# Antibody Fv design against Carassius CMRF35-like molecule 2

The target is CMRF35-like molecule 2 from Carassius, possibly a single domain of it: MPPVIGREGDSVQIQCPYDEKHSTGMCLRSGTCLSKEVKYLCKGKCFTEDAQIIIQSDKGNVKNPKISVKDDTELSLFTVTMTELRAEDAGKYWCAVKDVFNLHIELMIIRKDDSSF

The starting Fv, numbered sequentially along each chain, is: VH: EVQLQESGPSLVKPSQTLSLTCSVTGDSISSRRISWIRKFPGNKLEYMGYINSDGDTNYHPSLKSRISITRDTSKNQYYLQLNSVTTEDTATYYCASRGGSVWGAGTTVTVSS VL: DIVLTQSPATLSVTPGDSVSLSCRASQSIQFFLHWYQQKSHESPRLLIKYMKFLESGIPSRFSGSGSGTDFTLSINSVETEDFGMYFCQQMYSSPWTFGGGTKLEIK

Structure prediction before any mutation:
């Protein structure tokens, strides 16, 4: 899979599709559907000693204001937005649903001192 | 079970406004994204745009000046309005939901003088 | 706009054959590719989301593969109900676009 490209200082969206069976848990009378399965974005393979959990779909991580999350259960798509990118944000990220890994994503950062783009 | 049904005129004259309704049964539309897609003669499909559950819209850039997608949650209906039509707008129009898992039956609109 | 080129335009097969349909994108769309089937006088039917996720109710003889710019829909042992049009669609970049279609027909 080709890498996601971000520029230092800018924002990037990491988009994690998942299997339909993980997109719904309970639908309210209003038509709102709540997913029961937590989705993760990790730097490193999720649920291993080396992995850093970047954000979870059920928590909207308030600890890091540069990172936000949206789970679109109609599209089965979990999106993490990272702002104010730094070179150290580059690396291999993993989308996971509960204990199941769906996709891995390479994030590359174009550094500020390489402003050819 | 969710069902979608398009309705509206089958014939519209050039320069007029095309108005279509998508009626939804078996689900409340207040929490759903609805998309409008059309199929031209010759089997070409075009994604026209959508309206999110919060009411925000996204339109195909070539249609943005002429298209409006709206809804009425009390009637469980979505609406497509396409202004200033030409014969090139002749197509079968569909509404779809749940990321393309549910489609209406489609309604054919001919633009002709 | 991202152009999706489907090939072949028509594929003639006998029931029981296994086939592969190609969709090529004008630029990388990662895995943001969906496959639809449309039979005469019917609405499109979603088969596969995001390259490889089989939609609920779709037979397991359908599968998807590929990445980036080159994608394949595979049908293992075509059945008579599988004949019709097949479209790919990208949802990577707005506007979301469809391919021109492949007609799967009986030989």

All structures and binding outcomes here are computer predictions, not measurements.

## Step 1: asparagine in place of light Tyr50

Light Tyr50 sits in CDR-L2 and has no assignable contacts, because the starting design lacks a reliable pose. With asparagine here, the binder is predicted to grip the target worse. The variant has no reliable pose either, so contacts cannot explain the drop. The starting design remains the parent.

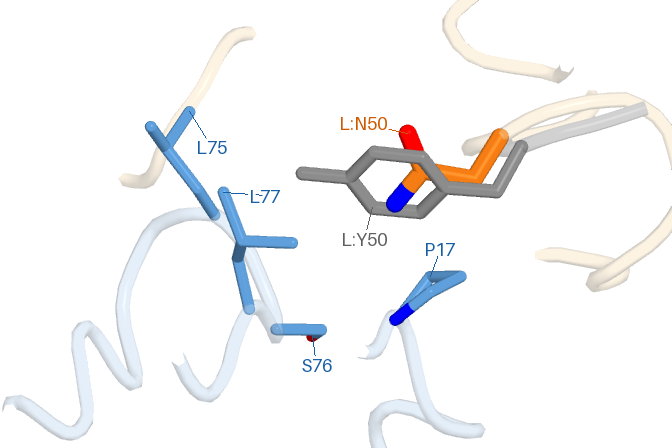
Asparagine in place of light Tyr50, with the old side chain gray, the new one orange, and target Pro17, Leu75, Ser76 and Leu77 blue. The close-ups each come from a single predicted structure, whose polar contacts are dashed; a bond that most other predictions lack is treated as absent in the text.

## Step 2: tyrosine in place of light Phe32, glutamine in place of light Tyr50

Neither residue, in CDR-L1 and CDR-L2 respectively, has known contacts yet. The pair weakens predicted binding, and the pose stays uncertain. Losing the ring at light 50 is common to both steps so far, but the added hydroxyl at light 32 could also contribute. The parent stays.

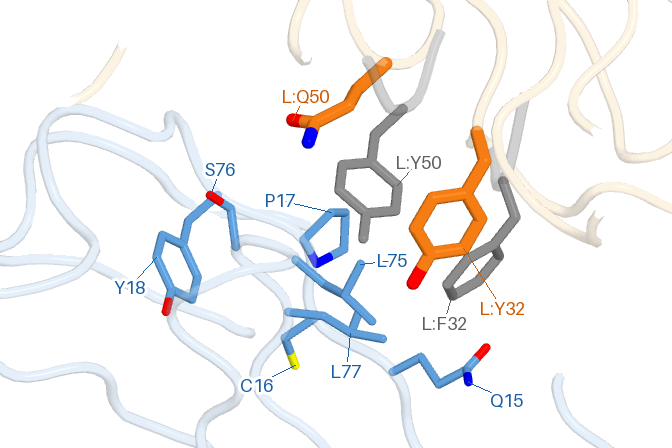
Tyrosine at light 32 and glutamine at light 50, with target Gln15, Pro17, Leu75 and Leu77.

## Step 3: histidine in place of heavy Arg33, phenylalanine in place of light Lys52

These swaps replace positive residues in CDR-H1 and CDR-L2 whose contacts are likewise unknown. Modelled engagement of the target intensifies, and the variant becomes the parent. A credible pose appears, with heavy His33 against target Glu74, while light Phe52 finds no consistent partner. Rings may settle more readily than long, flexible charged chains, though neither swap is tested alone.

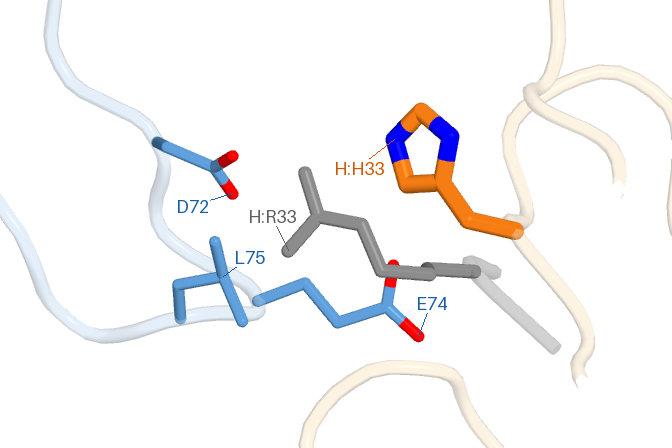
Histidine in place of heavy Arg33, with target Asp72, Glu74 and Leu75.

## Step 4: tryptophan in place of light Gln30, leucine in place of light Phe53

Light Gln30 in CDR-L1 grazes target Pro2, while light Phe53 in CDR-L2 lies against target Pro17, Tyr18, Asp19 and Phe101. The variant's predicted grip is looser than before, so the parent stays. The pose becomes uncertain. Leucine may cover that patch less well than a flat ring, or tryptophan may crowd the target's N-terminus.

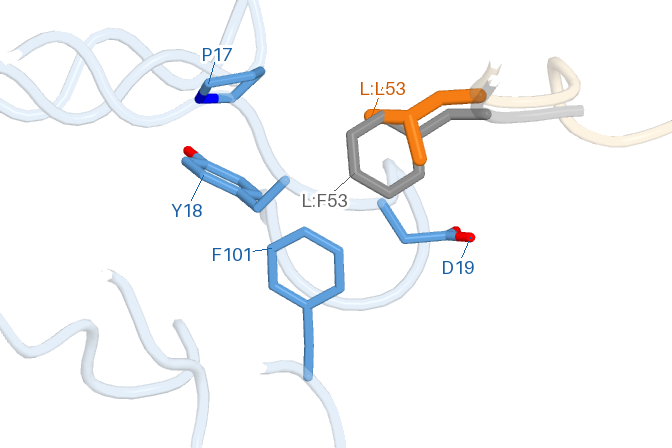
Leucine in place of light Phe53, with target Pro17, Tyr18, Asp19 and Phe101.

## Step 5: serine in place of light Phe53

Here the ring resting on target Pro17, Tyr18, Asp19 and Phe101 is changed alone. The binder is likely far looser than the parent, and the swap is dropped. No dependable pose remains. A small polar side chain probably leaves the proline and aromatic surfaces uncovered, which suggests that light Phe53 is an anchor.

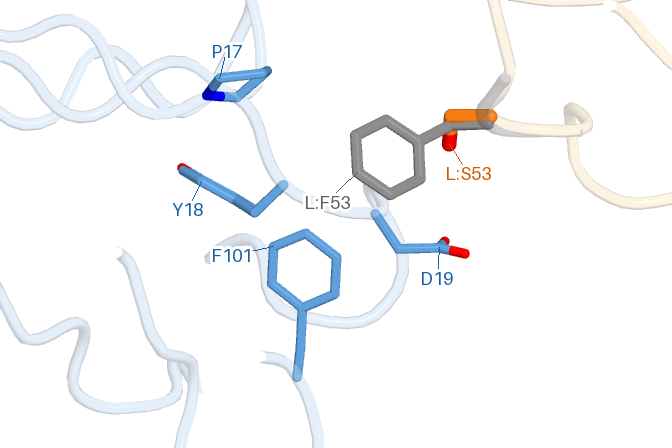
Serine in place of light Phe53, laid onto the parent's pose, with target Pro17, Tyr18, Asp19 and Phe101.

## Step 6: histidine in place of light Phe31

Light Phe31 in CDR-L1 contacts target Met1 and Pro17. The histidine variant will presumably bind on par with the parent, which is kept. The new ring holds on to target Met1 and trades Pro17 for Leu103, so the site seems to tolerate a more polar aromatic.

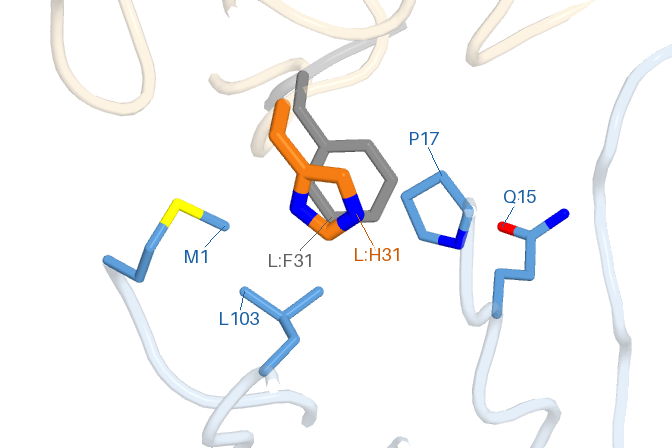
Histidine in place of light Phe31, with target Met1, Gln15, Pro17 and Leu103.

## Step 7: aspartate in place of heavy Ser97, glutamate in place of light Ser56

Heavy Ser97 in CDR-H3 brushes target Glu74, and light Ser56 in CDR-L2 brushes target Glu20. With both swaps, the binder is expected to grip about the same, and the parent stays. Each new acid lies near the same target glutamate as before. Like charges repel, but water may screen them at these marginal contacts.

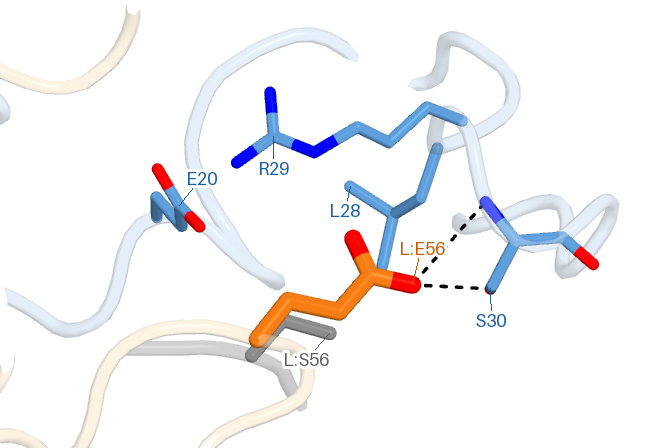
Glutamate in place of light Ser56, with target Glu20, Leu28, Arg29 and Ser30.

## Step 8: tryptophan in place of light Tyr50

In the parent's pose, light Tyr50 sits against target Pro17, Leu75 and Leu77 and hydrogen-bonds to the Leu75 backbone. Tryptophan has essentially no effect on predicted binding and is not adopted. It preserves those contacts and adds a bond to the backbone of target Ser76. A large aromatic with a hydrogen-bond donor appears to suffice.

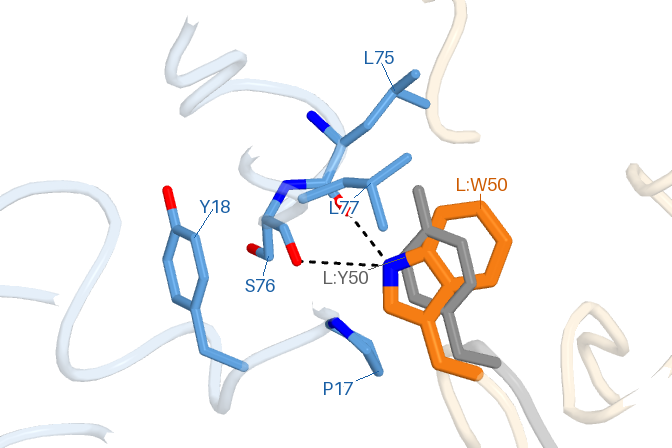
Tryptophan in place of light Tyr50, with target Pro17, Leu75, Ser76 and Leu77.

## Step 9: asparagine in place of heavy Arg98

Heavy Arg98 in CDR-H3 forms a salt bridge with target Asp72, makes a backbone hydrogen bond to Glu74 and leans on Leu75. Computed engagement persists about unchanged, and the parent stays. Asparagine keeps only the contact with target Leu75, but heavy Arg32 gains a salt bridge to target Glu74, which may offset the loss.

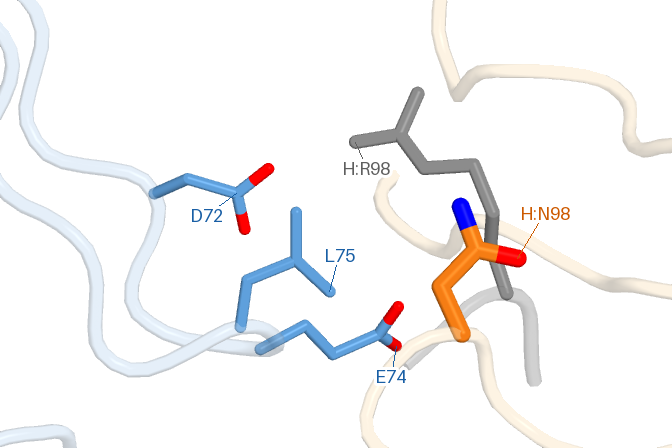
Asparagine in place of heavy Arg98, with target Asp72, Glu74 and Leu75.

## Step 10: asparagine in place of heavy Ser97, lysine in place of light Phe53

Heavy Ser97 only skims target Glu74, whereas light Phe53 covers target Pro17, Tyr18, Asp19 and Phe101. The variant's modelled grip is far looser than before, and both swaps are dropped. The pose is no longer reliable. Given step 5, the missing ring is the likelier cause, although the asparagine is not tested separately.

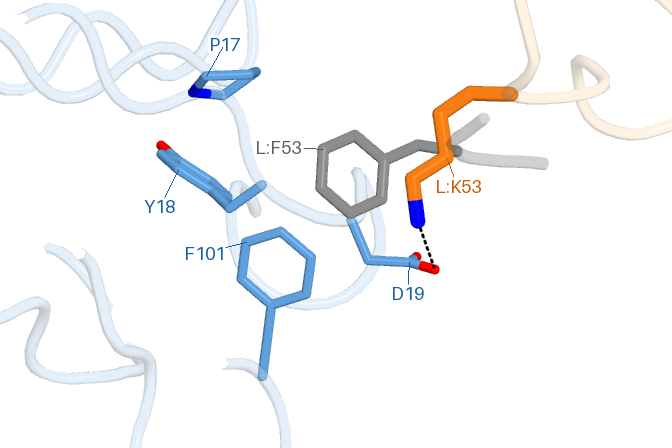
Lysine in place of light Phe53, with target Pro17, Tyr18, Asp19 and Phe101.

## Step 11: glycine in place of light Tyr50

This swap removes the side chain that spans target Pro17, Leu75 and Leu77 and bonds to the Leu75 backbone. The binder is likely much looser than the parent, which stays. The variant has no settled pose. Glycine supplies neither the packing nor the side-chain donor that tyrosine and tryptophan share, and may also make the loop floppier.

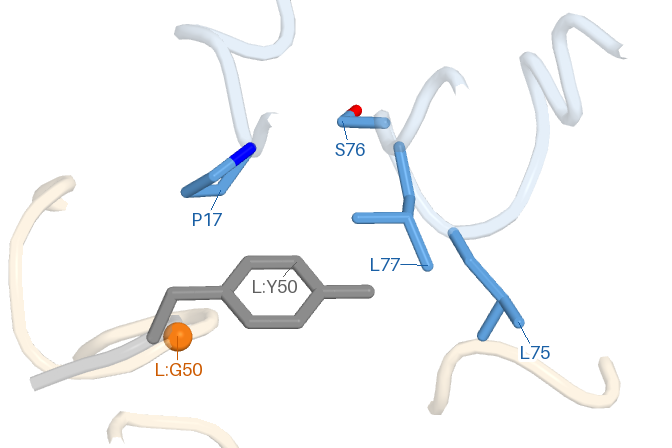
Glycine in place of light Tyr50, with target Pro17, Leu75, Ser76 and Leu77.

## Step 12: histidine in place of heavy Arg32, tyrosine in place of light Phe31

Heavy Arg32 in CDR-H1 has no lasting target contact in the parent, and light Phe31 touches target Met1 and Pro17. The variant will presumably bind far more strongly, and it becomes the parent.

Light Tyr31 rests on target Met1 and Leu103 and hydrogen-bonds to the His104 backbone. Nearby, light Ser28 now meets target Pro2, and light Gln30 bonds to that proline's backbone. Heavy His32 has no regular partner. The tyrosine hydroxyl plausibly fastens CDR-L1 to a target strand, but the gain belongs to the pair.

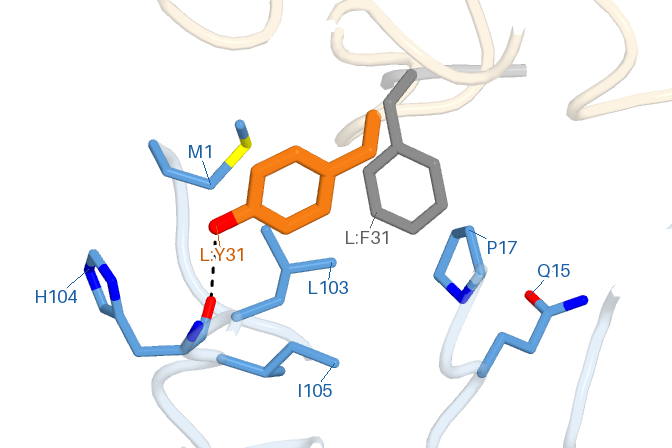
Tyrosine in place of light Phe31, with target Met1, Pro17, Leu103 and His104.

## Step 13: tyrosine in place of light Ser28, glutamine in place of light Glu55

Light Ser28 in CDR-L1 touches target Pro2, and light Glu55 in CDR-L2 sits near the like-charged target Glu20. With these swaps, the binder is predicted to grip worse, so the parent stays.

Light Gln55 just brushes target Glu20, while light Tyr28 contacts target Pro2 and bonds to its backbone. However, light Gln30 loses target Met1 and its own bond to Pro2, and light Tyr31 gains target Pro17 but loses the His104 bond. The bulky newcomer may displace its CDR-L1 neighbours, though its effect is not isolated.

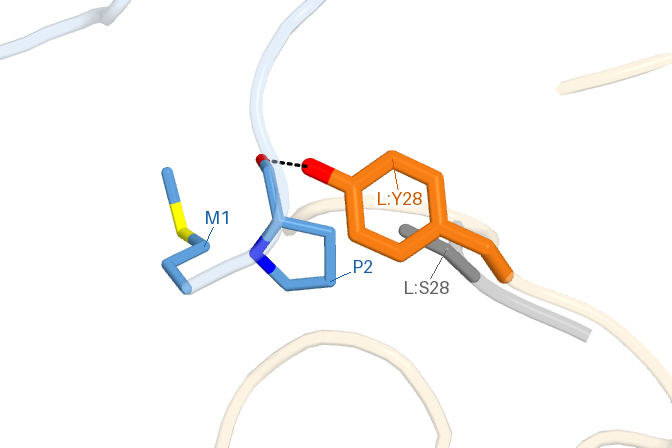
Tyrosine in place of light Ser28, with target Met1 and Pro2.

## Step 14: arginine in place of heavy Ser31, aspartate in place of light Glu55

Heavy Ser31 in CDR-H1 lightly touches target Gly31 and Glu74, and light Glu55 neighbours target Glu20. The pair leaves predicted binding about the same and is not adopted. The arginine finds no stable contact and the aspartate still faces target Glu20, so little seems to change at the interface.

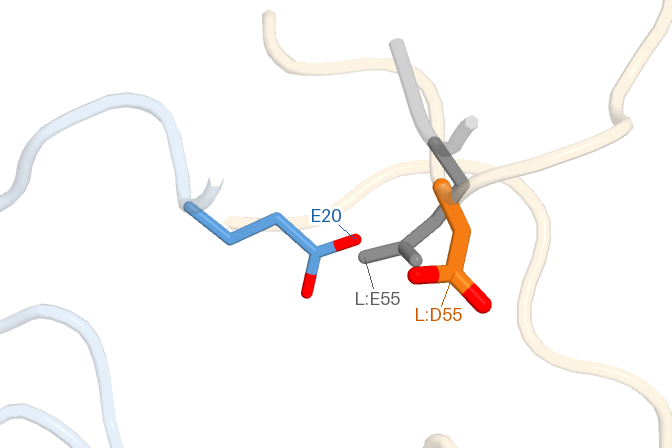
Aspartate in place of light Glu55, with target Glu20.

## Step 15: asparagine in place of heavy Ser31

The serine that skims target Gly31 and Glu74 is now changed alone. Modelled engagement holds roughly level, and the parent stays. Like arginine, asparagine makes no lasting contact, suggesting that this position contributes little.

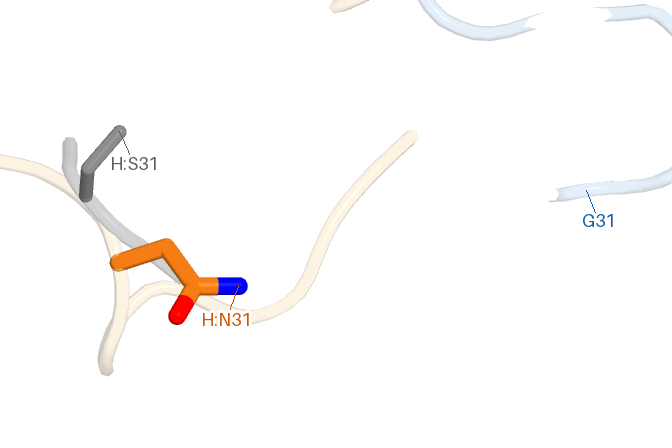
Asparagine in place of heavy Ser31, with target Gly31.

## Step 16: methionine in place of light Phe32

Light Phe32 in CDR-L1 lies against target Gln15, Pro17 and Leu77. The methionine variant's predicted grip is tighter than before, making it the parent.

Methionine keeps target Gln15 and Leu77 but releases Pro17. Contacts appear elsewhere: heavy Asp27 with target Ser30, light Gln30 with target Val4, and light Met91 with target Leu75. A flexible nonpolar chain may let the surrounding loops seat better than a rigid ring does.

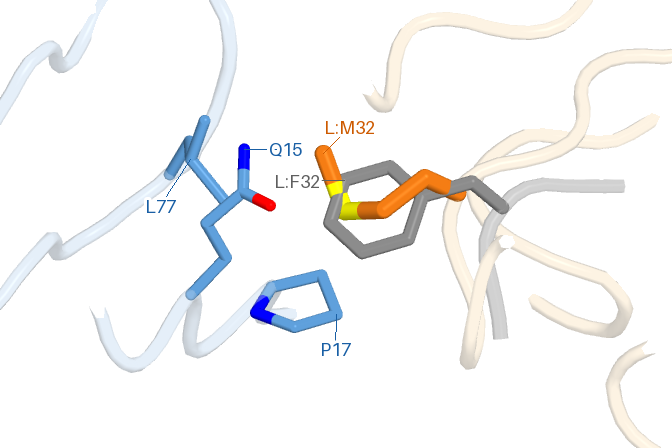
Methionine in place of light Phe32, with target Gln15, Pro17 and Leu77.

## Step 17: leucine in place of light Tyr31, isoleucine in place of light Tyr50

Light Tyr31 contacts target Met1 and Leu103 and bonds to the His104 backbone. Light Tyr50 contacts target Pro17, Leu75 and Ser76 and bonds to the Leu75 backbone. The variant is likely far looser than the parent, which stays. No trustworthy pose remains. Both replacements are hydrophobic but lack a ring and a hydroxyl, and either could account for the loss.

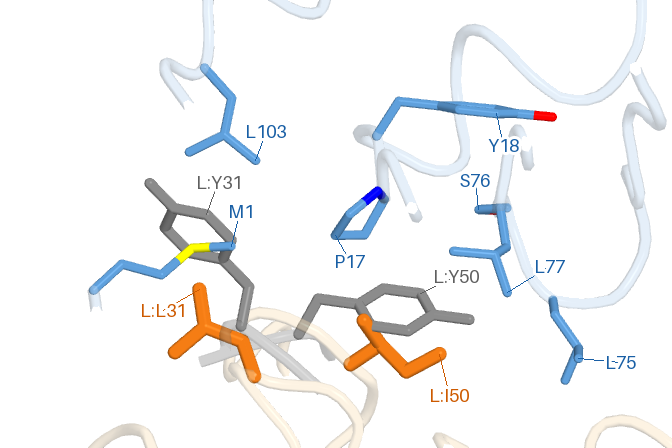
Leucine at light 31 and isoleucine at light 50, with target Met1, Pro17, Leu75 and Leu103.

## The resulting design

The best design is the step 16 variant: VH: EVQLQESGPSLVKPSQTLSLTCSVTGDSISSHHISWIRKFPGNKLEYMGYINSDGDTNYHPSLKSRISITRDTSKNQYYLQLNSVTTEDTATYYCASRGGSVWGAGTTVTVSS VL: DIVLTQSPATLSVTPGDSVSLSCRASQSIQYMLHWYQQKSHESPRLLIKYMFFLESGIPSRFSGSGSGTDFTLSINSVETEDFGMYFCQQMYSSPWTFGGGTKLEIK

It carries heavy His32 and His33 with light Tyr31, Met32 and Phe52. It has a confidently modelled interface and is predicted to bind far better than the start.

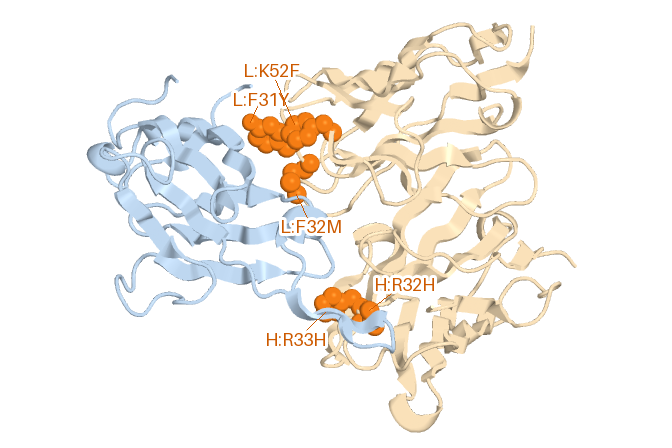
The final complex, with the target pale blue, the binder pale orange and the side chains that differ from the start as orange spheres.

## What the target wants from a binder

The predictions favor light-chain aromatics around target Pro17. Light 53 suits phenylalanine, covering target Pro17, Tyr18, Asp19 and Phe101. Light 50 suits tyrosine or tryptophan, which combine packing with a bond to the target Leu75 backbone. Every variant that loses either ring fares worse.

In CDR-L1, they favor tyrosine at light 31, reaching the target His104 backbone, and methionine at light 32, against target Gln15 and Leu77. Light Ser28 and Gln30 hold the target's N-terminus, and added bulk there appears only in poorer variants.

Supporting contacts include heavy His33 with target Glu74, heavy Asp27 with target Ser30 and Thr32, light Phe52 with target Leu103, and light Met91 and Trp96 with target Leu75. Light Lys49 and heavy Arg98 form salt bridges with target Glu20 and Asp72 respectively, though the arginine appears replaceable. Changing heavy 31 or shuffling charges at the rim brings no predicted gain. Above all, the predictions argue against small, polar or aliphatic replacements for the rings at light 50 and 53.